Interviewer: The target is a DUF336-domain-containing protein from Boletales, possibly just one domain of it: MSQPPSVAEVEAQEDSCVLPSFDADVAWELGTTIRSIIQKEHGKPAVIYIALAGSQQMLFWCATAPGTKPDNMNWVRRKEAVVLRWGVSTWRMRAQLAERGVTLKERFEMNDASMYAAHGGGFPIRVKGIEGTVGVIVVSGMTQEDDHSVIVQGIQQYLSKLGQ

The starting minibinder is: GAEFFEPLARNFTNKYNMYSGSDDPELLSLLDRYYPEYLEYRRRAAGGLSEAERERLMREYNRWDNRFARELDAYFDRQIT

Co-folded model of the target and the binder:
């Protein structure tokens, strides 16, 4: 039985994943890197979604293998909604809720909590020198911990290739 | 009368609609435990309630809905997201 991560641990992961720039070419590199990680290390069908935060223009989408379901896109929308509203990964939101011992509905006293999914796999794209969230990466189809970790791995591999 | 109840019910009814077609028996069993109780809350809300009775019902429902949310979170902590 896994322990939820500390908020500090997830915050450190997010801080380590700040990009030097972000555009459609970067989204392609991140998306294909994450797809490769999922295929080689997890072997489960998942979806990967990358979009601009402001316009929500989709820059990348794929199913990593046959067997994904329409419900994966419902998870994508709700994980994205957390990132866009609170500017943190869904895994960080999950960790914050766990520390308080509450659900998202309870924490914010919301009647529309069903629009959000505070489960790992949504991640804010941050760019050096730009305040706020520039884009969003979402993975759906595995456990919430795995959905989150493949995004961190993918960004870290991308940054390593840049010589960062 | 029961217009006050629709916003409160939104979390449950949206989740129920989202997942009532699931092929996972565990999720269906969770929904089936809660759905009759939801129907009873809906019936009570449609009655001619005093202001005090309405406030009491809203508090009871919120505690019930919070319990549902906690169970659903626990289910998805163990599942694919």
């Amino acid at each position: 039985m896994s322990q939820p991560p500390s908020v500090a641990e997830v915050e450190a992961q997010e801080d380590s994943c700040v990009l030097p720039s972000f555009d459609a070419d970067v989204a392609w590199e991140l998306g294909t890197t994450i797809r490769s990680i999922i295929q080689k290390e997890h072997g489960k069908p998942a979806v990967i979604y990358i979009a601009l935060a402001g316009s929500q223009q989709m820059l990348f989408w794929c199913a990593t293998a046959p067997g994904t379901k329409p419900d994966n896109m419902n998870w994508v929308r709700r994980k994205e909604a957390v990132v866009l509203r609170w500017g943190v990964s869904t895994w960080r939101m999950r960790a914050q809720l766990a520390e308080r011992g509450v659900t998202l509905k309870e924490r914010f006293e919301m009647n529309d909590a069903s629009m959000y999914a505070a489960h790992g796999g949504g991640f804010p794209i941050r760019v050096k020198g730009i305040e706020g969230t520039v884009g969003v990466i979402v993975v759906s189809g595995m456990t919430q911990e795995d959905d989150h970790s493949v995004i961190v791995q993918g960004i870290q591999q991308y940054l390593s290739k840049l010589g960062q | 009368g029961a217009e006050f109840f629709e916003p409160l019910a939104r979390n449950f009814t949206n989740k129920y609609n989202m997942y009532s077609g699931s092929d996972d028996p565990e999720l269906l069993s969770l929904l089936d435990r809660y759905y009759p109780e939801y129907l009873e809350y809906r019936r009570r809300a449609a009655g001619g309630l005093s202001e005090a009775e309405r406030e009491r019902l809203m508090r009871e429902y919120n505690r019930w809905d919070n319990r549902f949310a906690r169970e659903l979170d626990a289910y998805f902590d163990r599942q694919i997201t």

How does it sit?

Designer: All structures and outcomes here are computational predictions, with no measurements behind them. On the binder's first helix, Asn11 and Asn14 hydrogen-bond to the target loop around Ser114. On its third, Asp65, Arg70 and Asp73 form salt bridges with target Lys105, Glu106 and Arg94 respectively. The binder's terminal Thr81 lies against target Trp75 and His119.

Interviewer: Is the binder swap A69M an upgrade?

Designer: No, it's a predicted downgrade, so Ala69 stays. Either side chain rests on target Thr103 from the third helix, and the contacts don't explain the decline.

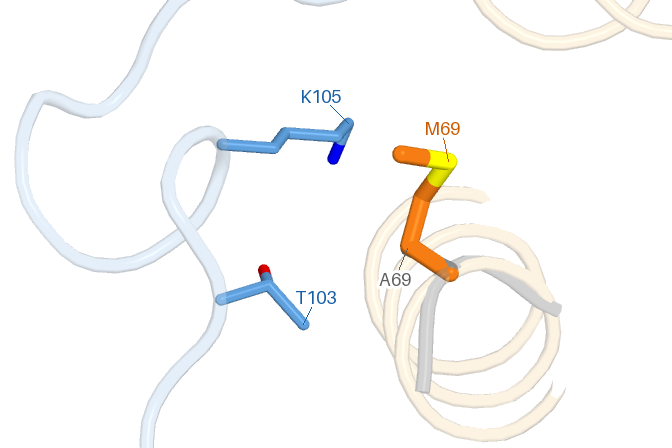
A69M beside target Thr103 and Lys105, with the old side chain gray, the new one orange and target residues blue. These views use one predicted model apiece and draw its polar contacts as dashes; only those that persist from model to model count as bonds in the text.

Interviewer: Does N11R damage binding?

Designer: It does; predicted binding suffers badly. Binder Asn11 hydrogen-bonds to the backbone of target Met110, Ala113 and Ser114. With arginine, no reliable placement emerges, so any cause is a guess, but a long positive side chain may sit poorly beside target Lys105.

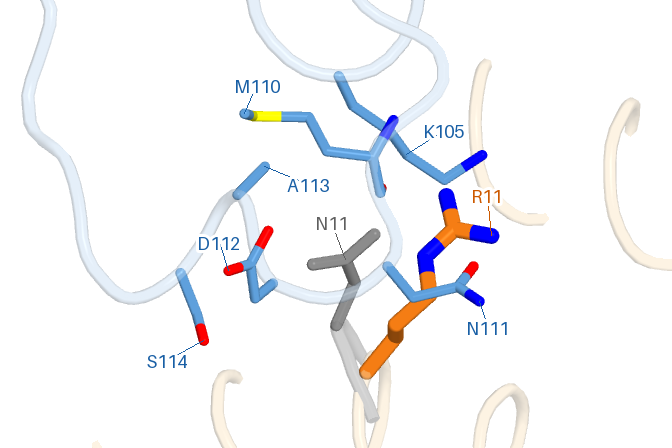
N11R laid onto the earlier design's pose, near target Lys105 and Met110 through Ser114.

Interviewer: Do K15Q and I80P together leave binding unchanged?

Designer: No, predicted binding goes up, making this the best design so far. In the first helix, Gln15 keeps lysine's contact with target Ser114 without putting a positive charge near target Arg78. In the tail, Pro80 keeps target Met142 but lets go of Gly141. Relieved repulsion or a stiffer tail could help; neither swap can be credited alone.

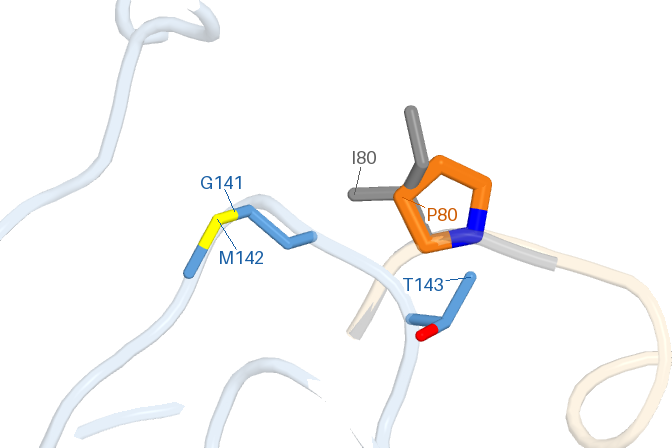
I80P beside target Gly141, Met142 and Thr143.

Interviewer: Is P7L with M18Y an upgrade on that?

Designer: No, it's a predicted downgrade. In the first helix, Leu7's backbone hydrogen-bonds to target Asn111, and Tyr18 reaches target Asp71 and Asn74, which methionine only grazes. Binder Ala69 loses a contact with target Lys105, though. New hydrogen bonds don't guarantee a gain.

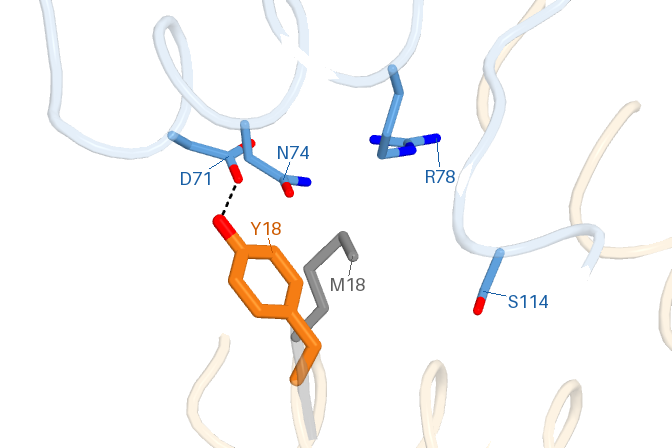
M18Y among target Asp71, Asn74, Arg78 and Ser114.

Interviewer: Does N11F hurt binding?

Designer: It doesn't; predicted binding is stable, and the candidate isn't adopted. The ring lies against target Lys105, Ala113 and Ser114, perhaps making up for asparagine's lost hydrogen bond to the Ser114 backbone.

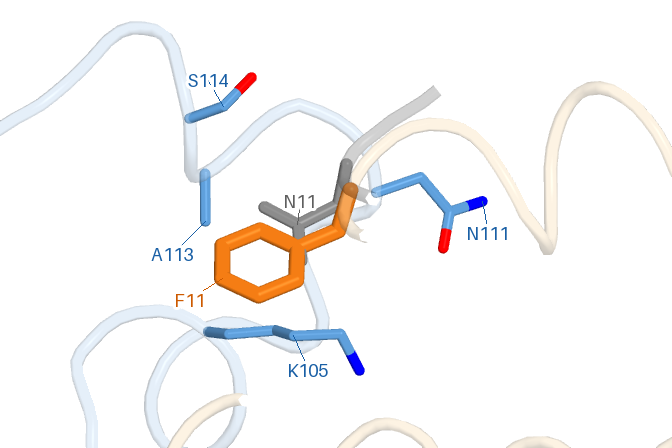
N11F with target Lys105, Asn111, Ala113 and Ser114.

Interviewer: Does A69M, now alongside Gln15 and Pro80, leave binding unchanged?

Designer: No, predicted binding goes up, and Met69 is carried forward. Like alanine here, it touches target Thr103 and Lys105, while binder Asp73 regains close contact with target Arg94. Methionine may fill the space better in this background; the same swap can fare differently as the design changes.

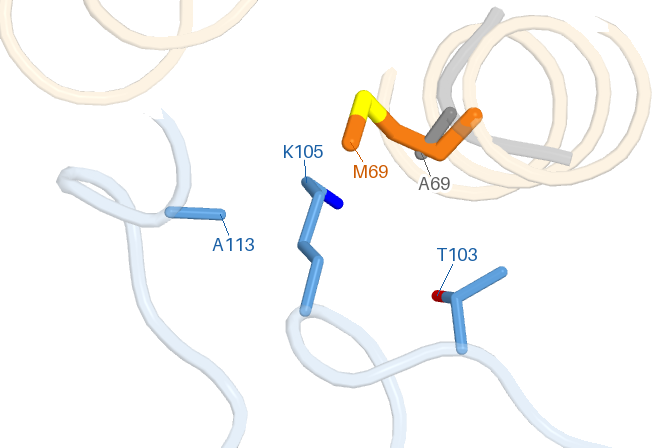
A69M near target Thr103, Lys105 and Ala113.

Interviewer: Is T81H an upgrade?

Designer: No, it's a predicted downgrade. Histidine still lies against target Trp75 and His119 and keeps the backbone hydrogen bonds, but threonine's side-chain bonds to target Lys79 and Asp147 go. That small hydroxyl probably suits the site better.

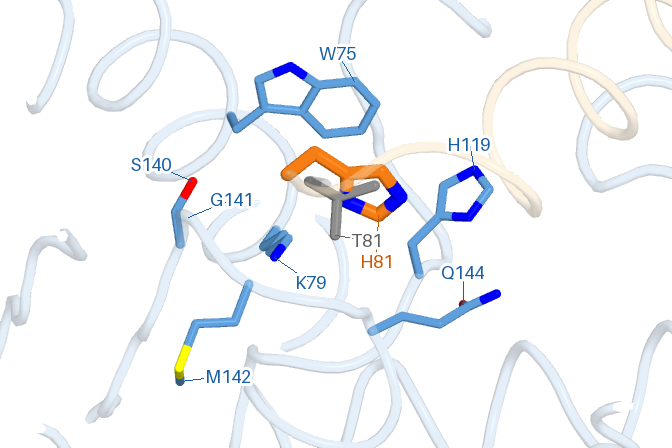
T81H surrounded by target Trp75, Lys79, His119 and Met142.

Interviewer: Do M69Y and D77I damage binding?

Designer: They don't; predicted binding holds steady, and neither is kept. Tyr69 extends to target Ala113. Further along the third helix, Ile77 touches target Met1 but gives up aspartate's salt bridge to target Arg94 and hydrogen bond to Gln144. Gains and losses may cancel.

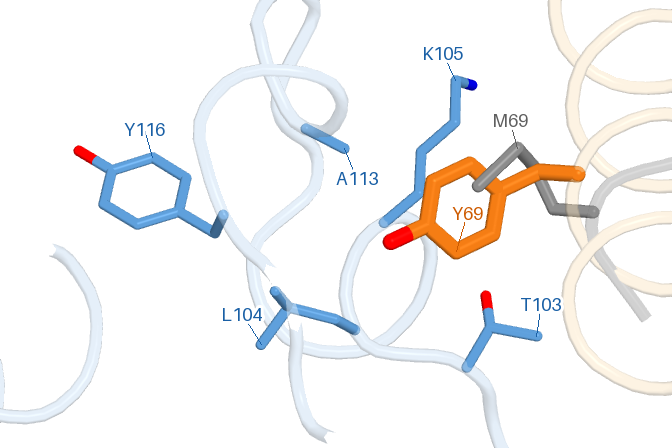
M69Y near target Thr103, Lys105, Ala113 and Tyr116.

Interviewer: Do T13E and N17A leave binding unchanged?

Designer: No, predicted binding goes up, giving a new best design so far. Neither first-helix position steadily touches the target, before or after. However, binder Arg10 and Asn11 now meet target Asp112, and Asn11 bonds to the target's Ala113 backbone. Glutamate and alanine favor helices more than threonine and asparagine do, so the effect may be indirect.

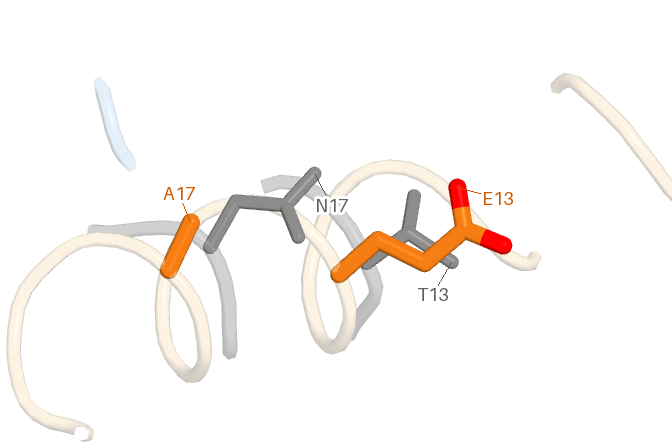
T13E and N17A, with no target residue close enough to draw.

Interviewer: Is R10L an upgrade?

Designer: No, it's a sideways move in the predictions, so Arg10 stays. Leucine rests against target Asp112 as arginine does, suggesting that this first-helix contact needs no positive charge.

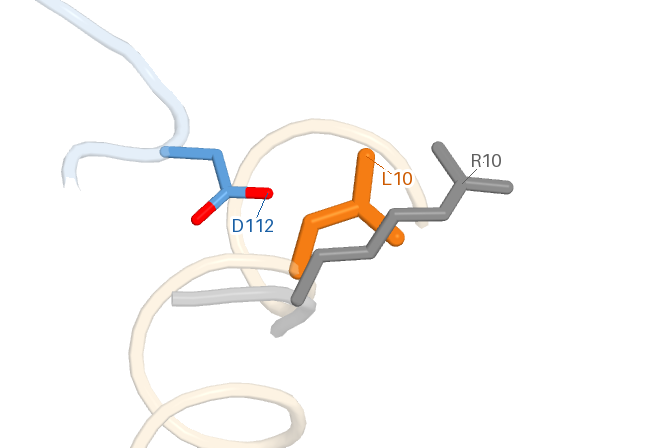
R10L next to target Asp112.

Interviewer: Does R10E harm binding?

Designer: It doesn't; predicted binding is stable, and again Arg10 stays. Glutamate only brushes target Asn111 and Asp112, and binder Asn11 and Asn14 lose Asp112. Binder Pro7 and Met69 pick up target Asn111 and Lys105, perhaps compensating.

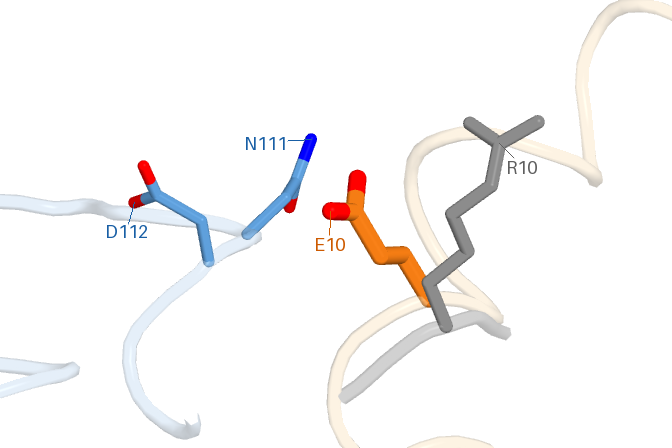
R10E near target Asn111 and Asp112.

Interviewer: Do Q15F and F76L leave binding unchanged?

Designer: Yes, it's about unchanged in the model, and neither is adopted. Phe15 adds target Ala113 to its Ser114 contact, while Leu76, in the third helix, still meets target Trp75. The first helix's contacts with target Asp112 slip away, possibly offsetting any gain.

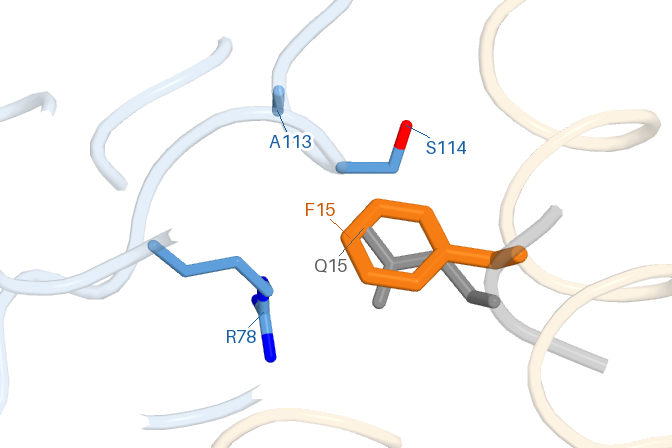
Q15F beside target Arg78, Ala113 and Ser114.

Interviewer: Is R10Y with N11L an upgrade?

Designer: No, it's a large predicted downgrade. Tyr10 keeps target Asp112. Leu11 nestles into the target loop but loses the hydrogen bond to Ala113's backbone, and binder Met69 leaves target Thr103. Since phenylalanine at 11 is tolerated in an earlier background, lost polarity alone is a doubtful explanation, and either swap could be responsible.

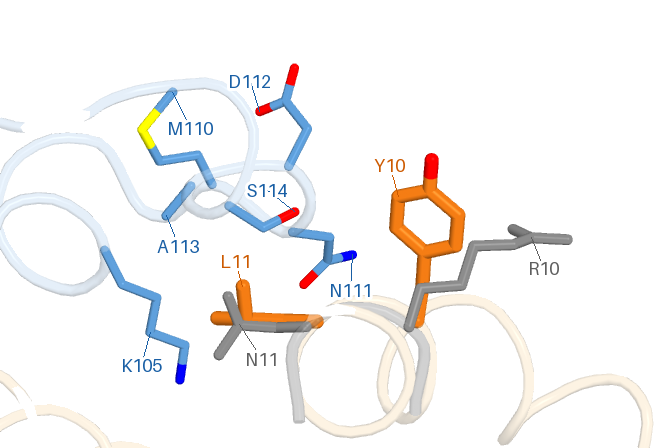
N11L and R10Y along target Lys105 and Met110 through Ser114.

Interviewer: Does N11D damage binding?

Designer: It does; predicted binding suffers. Aspartate gains a salt bridge to target Lys105 and hydrogen bonds to Ser114, but binder Arg10 and Asn14 lose target Asp112. A negative charge so near that aspartate may unsettle the loop contacts.

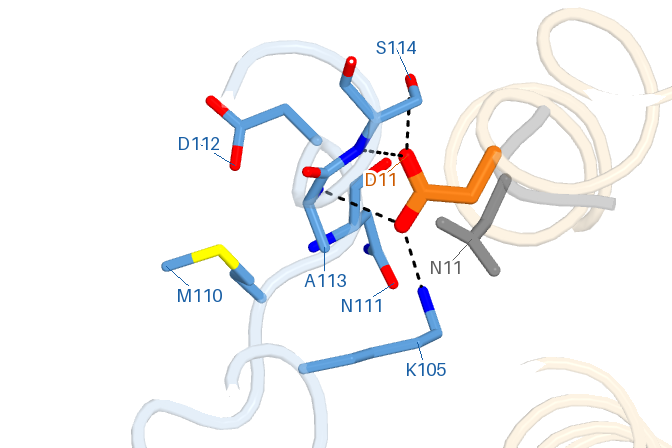
N11D with target Lys105, Asp112, Ala113 and Ser114.

Interviewer: Does F76Y leave binding unchanged?

Designer: No, predicted binding goes down. Either ring lies on target Trp75, and the added hydroxyl gains no hydrogen bond to the target, which may make it costly to bury. Binder Arg10 and Asn11 also lose target Asp112.

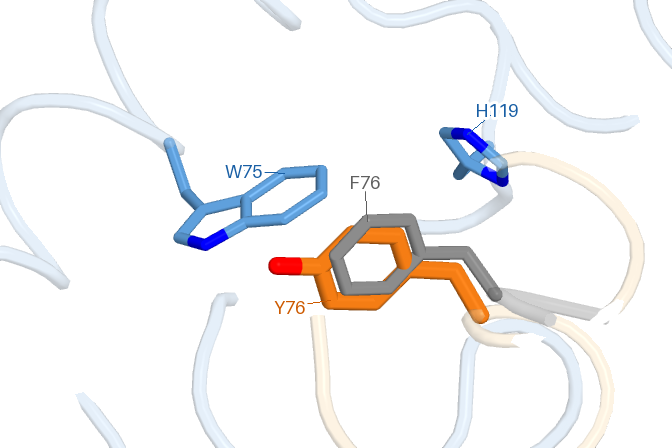
F76Y near target Trp75 and His119.

Interviewer: Is Y35R with M69D an upgrade?

Designer: No, it's a predicted downgrade. Position 35, in the second helix, has no lasting target contact either way. Asp69 trades methionine's packing on target Thr103 for a hydrogen bond and touches Lys105 without a salt bridge. The charge may be poorly compensated, though Arg35 could also disturb the binder's fold.

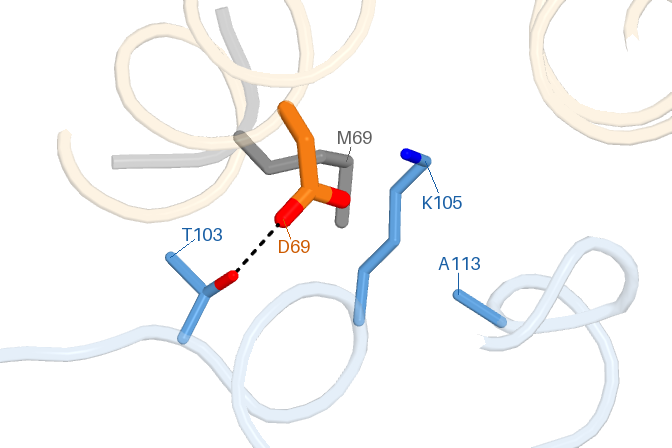
M69D beside target Thr103, Lys105 and Ala113.

Interviewer: Do Q15L and M69E hurt binding?

Designer: They do; predicted binding suffers. Leu15 keeps target Ser114, while Glu69 leaves target Thr103 for Lys105, again without a salt bridge. That hints that acids suit position 69 poorly, although each comes with a second swap.

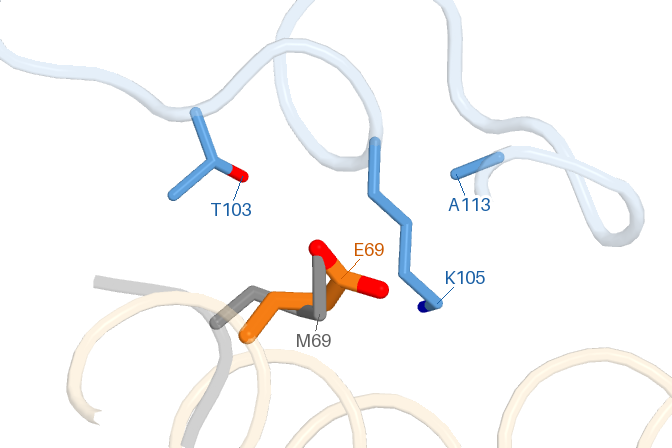
M69E among target Thr103, Lys105 and Ala113.

Interviewer: Do R70H and D73N leave binding unchanged?

Designer: Yes, it's about unchanged in the predictions, and neither is kept. His70 replaces the salt bridge to target Glu106 with a hydrogen bond and adds contact with Val102. Asn73 gives up the bridge to target Arg94, only grazing Thr103 and His119. Histidine's broader contact may cover the losses.

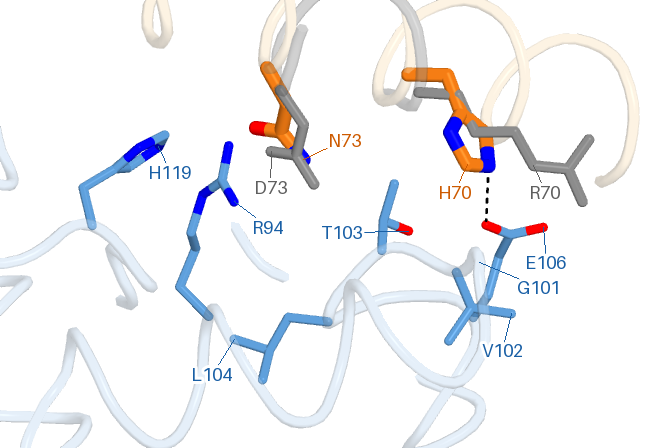
R70H and D73N near target Arg94, Val102, Thr103, Glu106 and His119.

Interviewer: Which design comes out best overall?

Designer: The one carrying T13E, K15Q, N17A, A69M and I80P. It is predicted to bind far better than the start, with a confidently modelled interface: GAEFFEPLARNFENQYAMYSGSDDPELLSLLDRYYPEYLEYRRRAAGGLSEAERERLMREYNRWDNRFMRELDAYFDRQPT

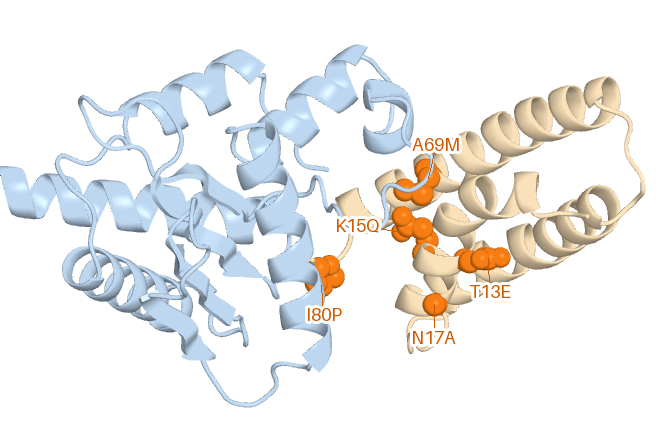
The whole final complex, with the target pale blue, the binder pale orange and side chains that differ from the start as orange spheres.

Interviewer: What does this target want from a binder?

Designer: Along the first helix, the predictions favor neutral amides at binder positions 11 and 14, bonding to the target's Asp112 to Ser114 loop, with Met18 and Tyr19 meeting target Arg78. Position 10 is tolerant. An uncharged residue at 15, proline at 80 and helix formers at 13 and 17 look useful, though that evidence comes from paired swaps.

Along the third helix, binder Asn62, Asp65 and Asn66 supply polar partners for target Lys105. Binder Arg70 pairs with target Glu106, and Asp73 and Asp77 with target Arg94, though some of these bridges appear replaceable. The predictions favor methionine at 69 against target Thr103 once Gln15 and Pro80 are present, a nonpolar side chain at 76 against target Trp75, and threonine at 81 for target Lys79 and Asp147.

They disfavor arginine or aspartate at 11, tyrosine at 76, histidine at 81, the Tyr10 and Leu11 combination and, less certainly, acids at 69.